A lysine on a helix of high mobility group protein B2 from Folsomia candida lay at the centre of the site, met by aromatic, amide and acidic side chains of a nanobody. All structures and outcomes described here were predicted by computation, and real binding may differ.

Target, possibly one domain of the protein: MGKNTDPDAPKRPLSAFFLFSGEMRPKIRKENPGLSLGEMGKELGKRWASIDAASKKKYEKTAAAAKLEYQEKMAKYKGTKSSPAKGRRKIE

Starting nanobody: QVQLQESGGGLVQAGGSLRLSCAVSGIIFSSADLYWYRQAPGKQRELVAIIFNSGFIVYADSAKGRFTISRDNTKNTVYLQMDNLKPEDTAVYYCNALYGIDDYWGQGTQVTVSS

Predicted structure:
Amino acid sequence: MGKNTDPDAPKRPLSAFFLFSGEMRPKIRKENPGLSLGEMGKELGKRWASIDAASKKKYEKTAAAAKLEYQEKMAKYKGTKSSPAKGRRKIE
Amino acid sequence: QVQLQESGGGLVQAGGSLRLSCAVSGIIFSSADLYWYRQAPGKQRELVAIIFNSGFIVYADSAKGRFTISRDNTKNTVYLQMDNLKPEDTAVYYCNALYGIDDYWGQGTQVTVSS
């Protein structure tokens, strides 16, 4: 299965780390306004690696919900791509 | 001891608005992350909106541009302002609080959008 380039395809869901980064990046930038893009990435990765389980739970919960939404959208999308004539295949 | 009580649901015409409220007691509200979910008949419960204790907000795609989550830490209340309502928004709406590792759920409030 190659990469899907259909513009109507559902977008991939946000990961827990991406959600964490969205919340944290502005805070880190305020504390350290001179960080380069690469330095910011390293700082985000460091904080994520040391995050405690309780603090991490909100990002994992949110990412799980986004993944379920994506899976539902992908099933509908694949259903419209798999028209009755095209989607009926008998393999022996 | 922890209580989440939703209110503000009801019957509304398509294109209309409702404001849901969820009053929370028994935890330190300002430290909780607040969620709205909904569940339509025969469907899985789905995320609608989130507001973290930091003020960071996330919306599901179905809510973007039409729904607004907010919180008032002085009233221990989270809100969902729902505008331009559609029949597809008909569901039981649930308030959910994540406090440390514990999840707390309200009983839900019915929203019915007629065409």

Numbering runs sequentially along each chain, without an antibody scheme. That lysine, target Lys61, lay against binder Tyr35 and Tyr37, hydrogen-bonded to Asn96 and formed a salt bridge with Asp103. Each design mutated the best binder so far, called the reference, and was compared with it.

## Design 1: all three loops

Asp33Ser, Asn53Glu and Ile101Tyr came together. Asp33 had rested against target Lys58, Asn53 had grazed it, and Ile101 had touched target Ala54 while its backbone hydrogen-bonded to Lys57. These mutations strengthened predicted binding and were carried forward.

Ser33 only brushed target Lys58, but Glu53 formed a salt bridge with it, despite nearby target Glu23. Tyr101 covered target Ala53 and Ala54, hydrogen-bonding to the latter's backbone. Binder Tyr35 gained a hydrogen bond to target Thr62, while binder Phe52 lost contact with Glu23. Charge pairing and broader packing may both have helped.

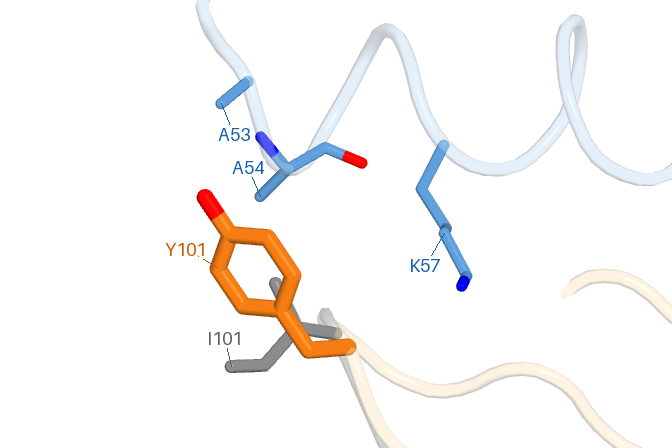
Ile101Tyr beside target Ala53, Ala54 and Lys57, with the old side chain gray, the new orange and target residues blue. In every panel, a dashed line is a polar contact in that particular model; the discussion ignores those that don't recur across predictions.

## Design 2: position 28

Ile28Thr changed a CDR1 residue with no steady target contact. It was expected to leave binding about the same, and was not kept. Threonine also stayed clear of the target, probably making its polarity irrelevant.

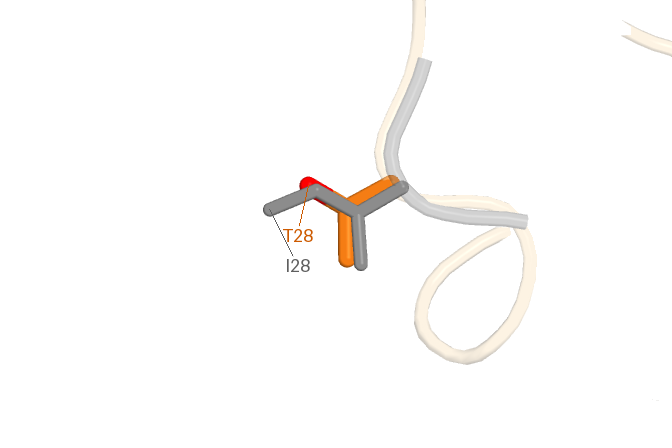
Ile28Thr, with no target residue near enough to draw.

## Design 3: positions 33, 52 and 96

Ser33Asp, Phe52His and Asn96Gln altered, respectively, a glancing contact with target Lys58, packing against Lys58 and Tyr59, and a hydrogen bond to Lys61. The takeaway was that predicted binding deteriorated sharply. No reliable pose emerged. Aspartate had been accommodated in the starting binder, casting more suspicion on the polar ring or the longer amide.

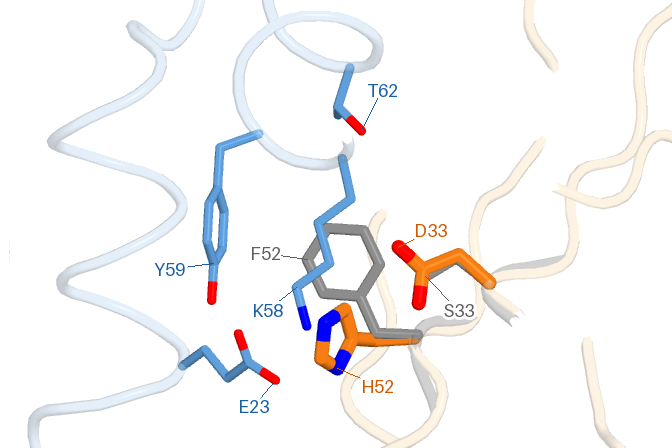
Phe52His and Ser33Asp overlaid on the reference pose, near target Glu23, Lys58, Tyr59 and Thr62.

## Design 4: positions 35, 53 and 56

Consider Tyr35Gln, Glu53Asp and Phe56His. Tyr35 had lain against target Lys61 and hydrogen-bonded to Thr62 and the Lys58 backbone; Glu53 had paired with target Lys58, and Phe56 had covered target Gly22 and Glu23. The combination badly hurt predicted binding. The binder could not be placed with confidence, perhaps because the smaller side chains fell short of their partners.

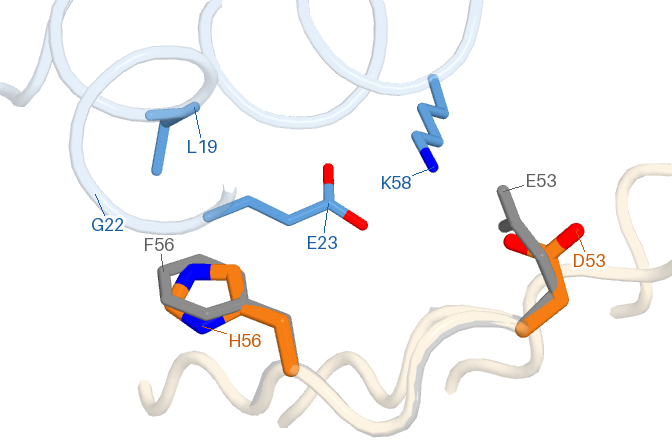
Glu53Asp and Phe56His overlaid on the reference pose, near target Leu19, Gly22, Glu23 and Lys58.

## Design 5: within CDR2

Phe52Tyr, Ser54Arg and Phe56Asn changed the ring against target Lys58 and Tyr59, a hydrogen bond to Glu23, and the ring over Gly22. Following these mutations, the nanobody was expected to bind far less tightly. Its position became uncertain. Arginine could in principle pair with target Glu23, but its bulk, or the altered packing nearby, may have outweighed that attraction.

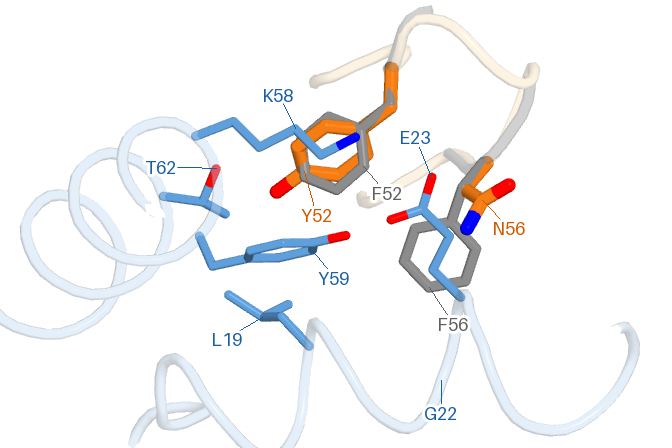
Phe52Tyr and Phe56Asn overlaid on the reference pose, near target Gly22, Glu23, Lys58 and Tyr59.

## Design 6: positions 53, 56 and 100

Glu53Tyr, Phe56Tyr and Gly100Thr replaced the partner of target Lys58, the ring over Gly22 and Glu23, and a glycine skimming Ala54 and Lys57. Together they greatly weakened modelled binding. No dependable pose remained; the lost negative charge or a stiffer CDR3 could have been responsible.

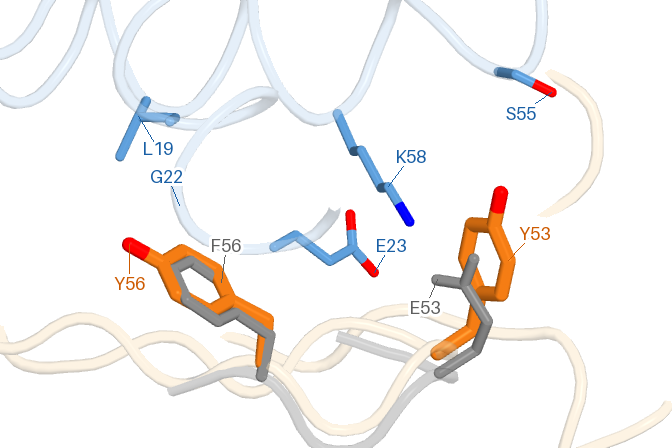
Glu53Tyr and Phe56Tyr overlaid on the reference pose, near target Gly22, Glu23, Ser55 and Lys58.

## Design 7: position 35

Tyr35Arg alone replaced the ring that engaged target Lys58, Lys61 and Thr62. It was expected to weaken binding severely. Although no clear pose emerged, the loss could be assigned to this one mutation. Arginine probably gave up tyrosine's packing and hydrogen-bond geometry while bringing positive charge between target lysines.

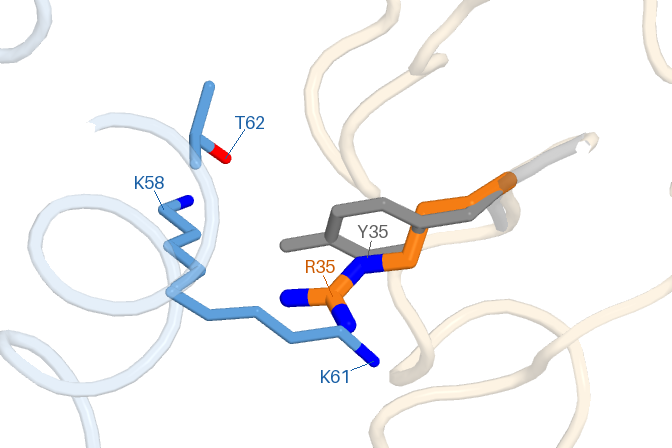
Tyr35Arg overlaid on the reference pose, near target Lys58, Lys61 and Thr62.

## Design 8: positions 52, 56 and 98

Phe52Ser and Phe56Ile replaced the rings against target Tyr59 and Gly22, while Leu98Ile reshaped a side chain lying along target Lys57 and Lys58. The verdict was a steep fall in predicted binding. The pose was unresolved, possibly because neither serine nor a branched aliphatic group could supply a flat aromatic face.

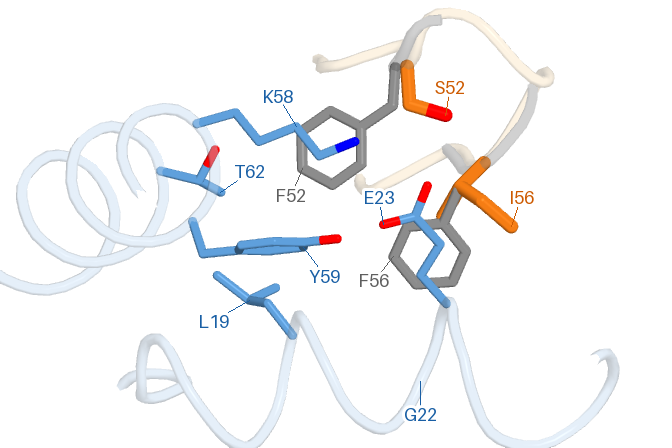
Phe56Ile and Phe52Ser overlaid on the reference pose, near target Gly22, Glu23, Lys58 and Tyr59.

## Design 9: position 34

Take Leu34Met, at a residue without lasting target contact. It hardly changed predicted binding and was not retained. Methionine made no steady contact either, and presumably filled a similar hydrophobic role within the nanobody.

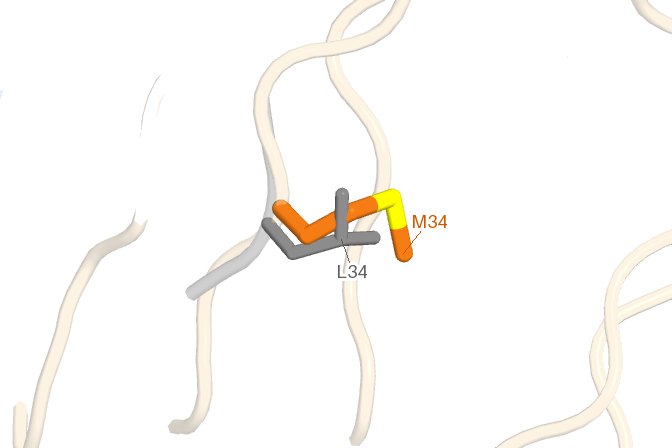
Leu34Met, with no target residue close enough to show.

## Design 10: positions 35, 56 and 101

Tyr35Asn, Phe56His and Tyr101Gly replaced rings resting on target Lys61, Gly22 and the Ala53–Ala54 pair, respectively. After these changes, much looser binding was predicted. No trustworthy pose was found, plausibly because packing surface had shrunk in every loop.

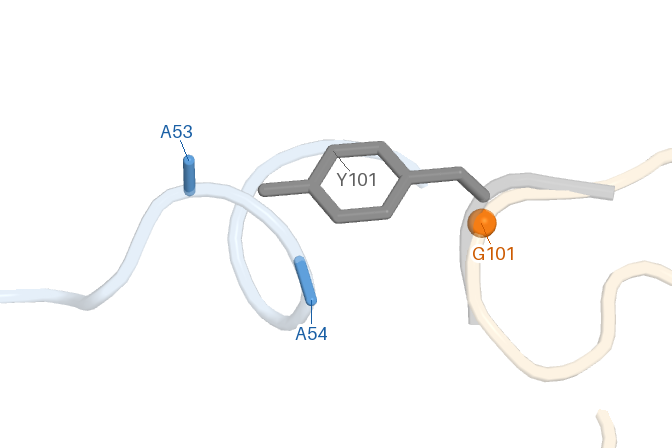
Tyr101Gly overlaid on the reference pose, near target Ala53 and Ala54.

## Design 11: positions 52, 53 and 100

Phe52Gln, Glu53Leu and Gly100Arg changed the ring and the acid contacting target Lys58, and the glycine near Lys57. This set sharply weakened computed binding. The new contacts were uncertain, but removing an acid and adding a base probably suited the lysine-rich helix poorly.

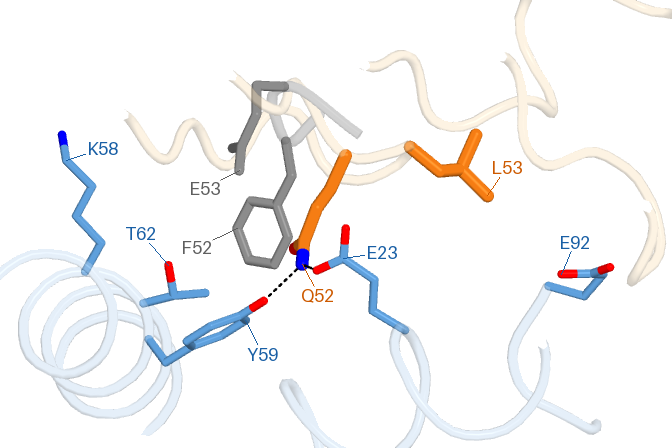
Phe52Gln and Glu53Leu with target Glu23, Lys58, Tyr59, Thr62 and Glu92.

## Design 12: positions 52, 56 and 101

Phe52Thr, Phe56Arg and Tyr101Glu exchanged the rings on target Tyr59, Gly22 and the alanine pair. They were expected to reduce binding greatly. The binder had no convincing placement, perhaps because polar and charged groups are costly to bury against such surfaces.

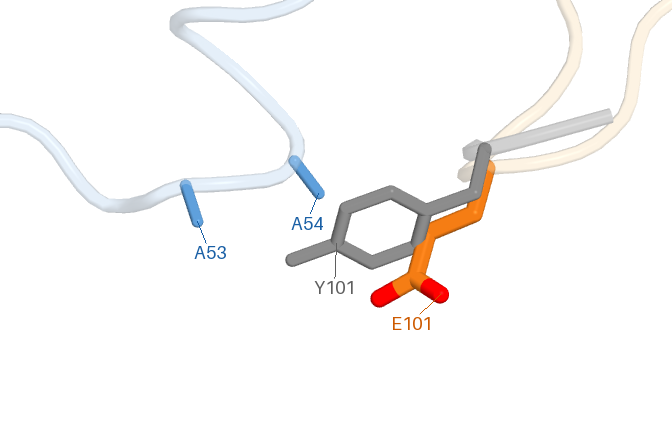
Tyr101Glu overlaid on the reference pose, near target Ala53 and Ala54.

## Design 13: positions 28, 56 and 101

Ile28Thr, outside the interface, accompanied Phe56Tyr and Tyr101Leu, at the rings covering target Gly22–Glu23 and Ala53–Ala54. The upshot was that predicted binding held roughly steady, and the reference stayed.

Tyr56 preserved the phenylalanine's contacts. Leu101 lay against target Ala53 and Lys57, its backbone hydrogen-bonding to the latter. Binder Ser33 and Phe52 settled against target Lys58 and Glu23, respectively. This apparent tolerance of Tyr56 suggested that the other mutations caused the loss in design 6.

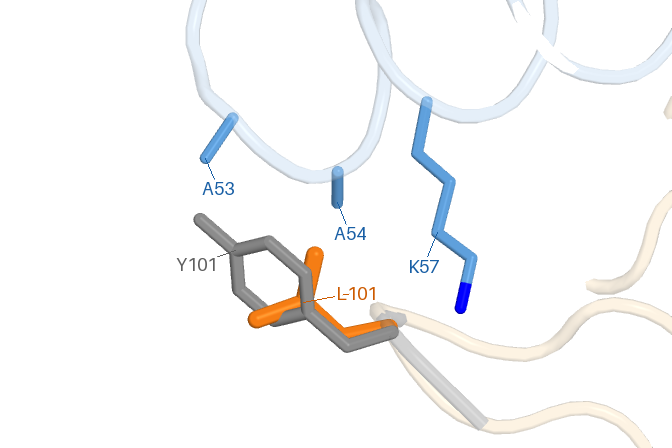
Tyr101Leu beside target Ala53, Ala54 and Lys57.

## Design 14: positions 35, 56 and 98

Next came Tyr35Glu, Phe56His and Leu98Ala, at residues touching target Lys61, Gly22–Glu23 and Lys57–Lys58, respectively. They did great harm to predicted binding. No pose was well defined, and any attraction between glutamate and the lysines apparently failed to repay the lost packing.

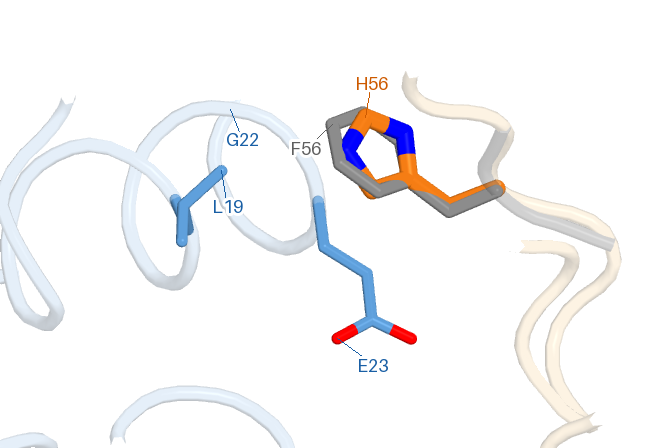
Phe56His overlaid on the reference pose, near target Leu19, Gly22 and Glu23.

## Design 15: position 33

Ser33His replaced a residue that only brushed target Lys58. Following this mutation, the nanobody was expected to bind much less tightly. It could no longer be positioned reliably. A lightly contacting residue may still occupy a confined space, and histidine was probably too large where serine and aspartate had fitted.

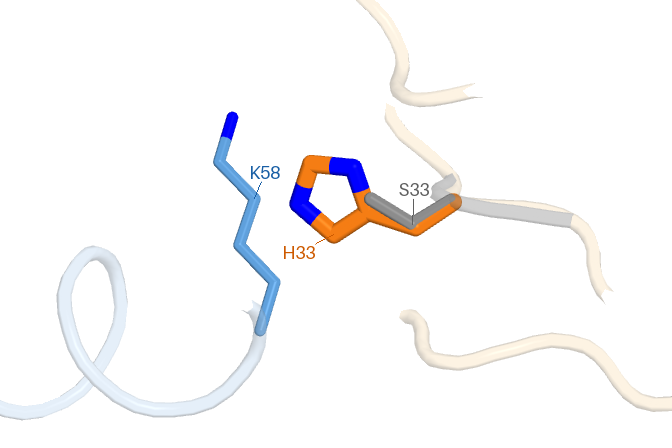
Ser33His overlaid on the reference pose, near target Lys58.

## Design 16: position 50

Ile50Val shortened a CDR2 side chain that rested against target Thr62. The mutation greatly strengthened predicted binding, and this design became the reference.

Val50 only grazed Thr62, while binder Val58 gained contact with that threonine. Removing one carbon may have eased crowding and let the neighbouring surface settle, although the contacts alone did not explain so large a gain.

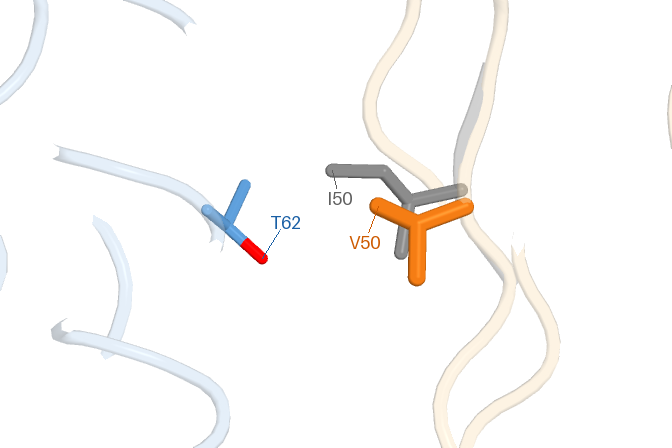
Ile50Val beside target Thr62.

## Design 17: positions 56, 98 and 101

Phe56Val, Leu98Glu and Tyr101Arg changed the residues covering target Gly22–Glu23, Lys57–Lys58 and Ala53–Ala54. They were expected to weaken binding heavily. The binder took a different pose, with Val56 against target Lys57 and Lys61, Glu98 paired with target Lys67, and Arg101 on target Phe17. These contacts seemingly could not replace the original packing.

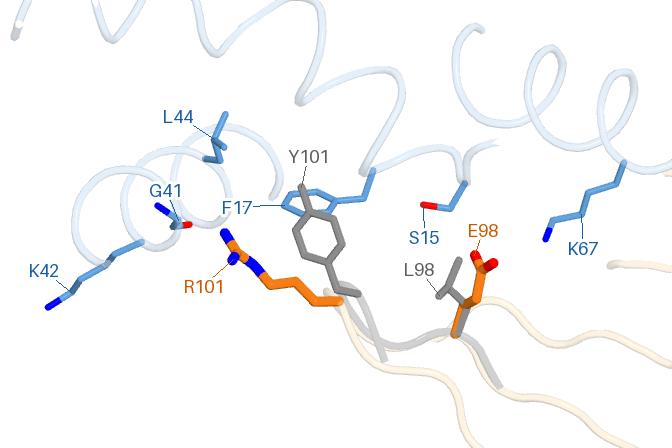
Tyr101Arg and Leu98Glu, with the reference binder overlaid on the new pose, near target residues including Phe17 and Lys67.

## What the predictions favored

Design 16 was best overall, carrying Asp33Ser, Ile50Val, Asn53Glu and Ile101Tyr. Its interface was confidently modelled, and its predicted binding far surpassed that of the starting nanobody.

Final sequence: QVQLQESGGGLVQAGGSLRLSCAVSGIIFSSASLYWYRQAPGKQRELVAVIFESGFIVYADSAKGRFTISRDNTKNTVYLQMDNLKPEDTAVYYCNALYGYDDYWGQGTQVTVSS

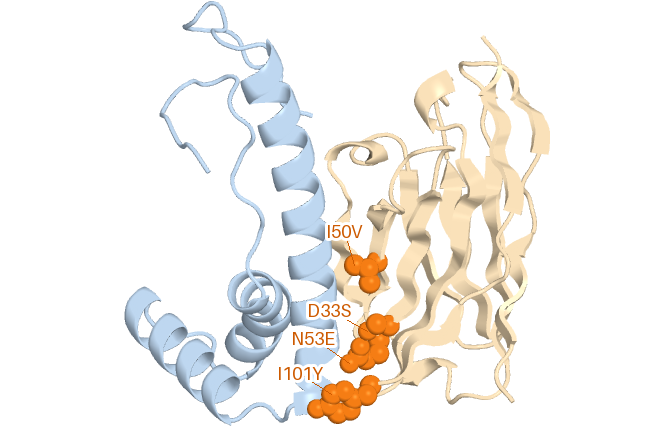
The final complex, with the target pale blue, the binder pale orange and side chains differing from the start as orange spheres.

The predictions favored a binder that met the target's lysines with both packing and complementary charge. Binder Tyr35, Tyr37, Phe52 and Leu98 lay along them, Glu53 and Asp103 paired with target Lys58 and Lys61, and binder Asp61 paired with target Lys73. Binder Ser54 and Asn96 added hydrogen bonds.

Single mutations most clearly supported tyrosine at binder position 35, a small residue at 33 and valine at 50. Combined mutations suggested keeping phenylalanine at 52, phenylalanine or tyrosine at 56, and tyrosine or leucine at 101. The predictions argued against bulk at 33, positive charge beside the lysines, and trading broad packing surfaces for small or strongly polar side chains.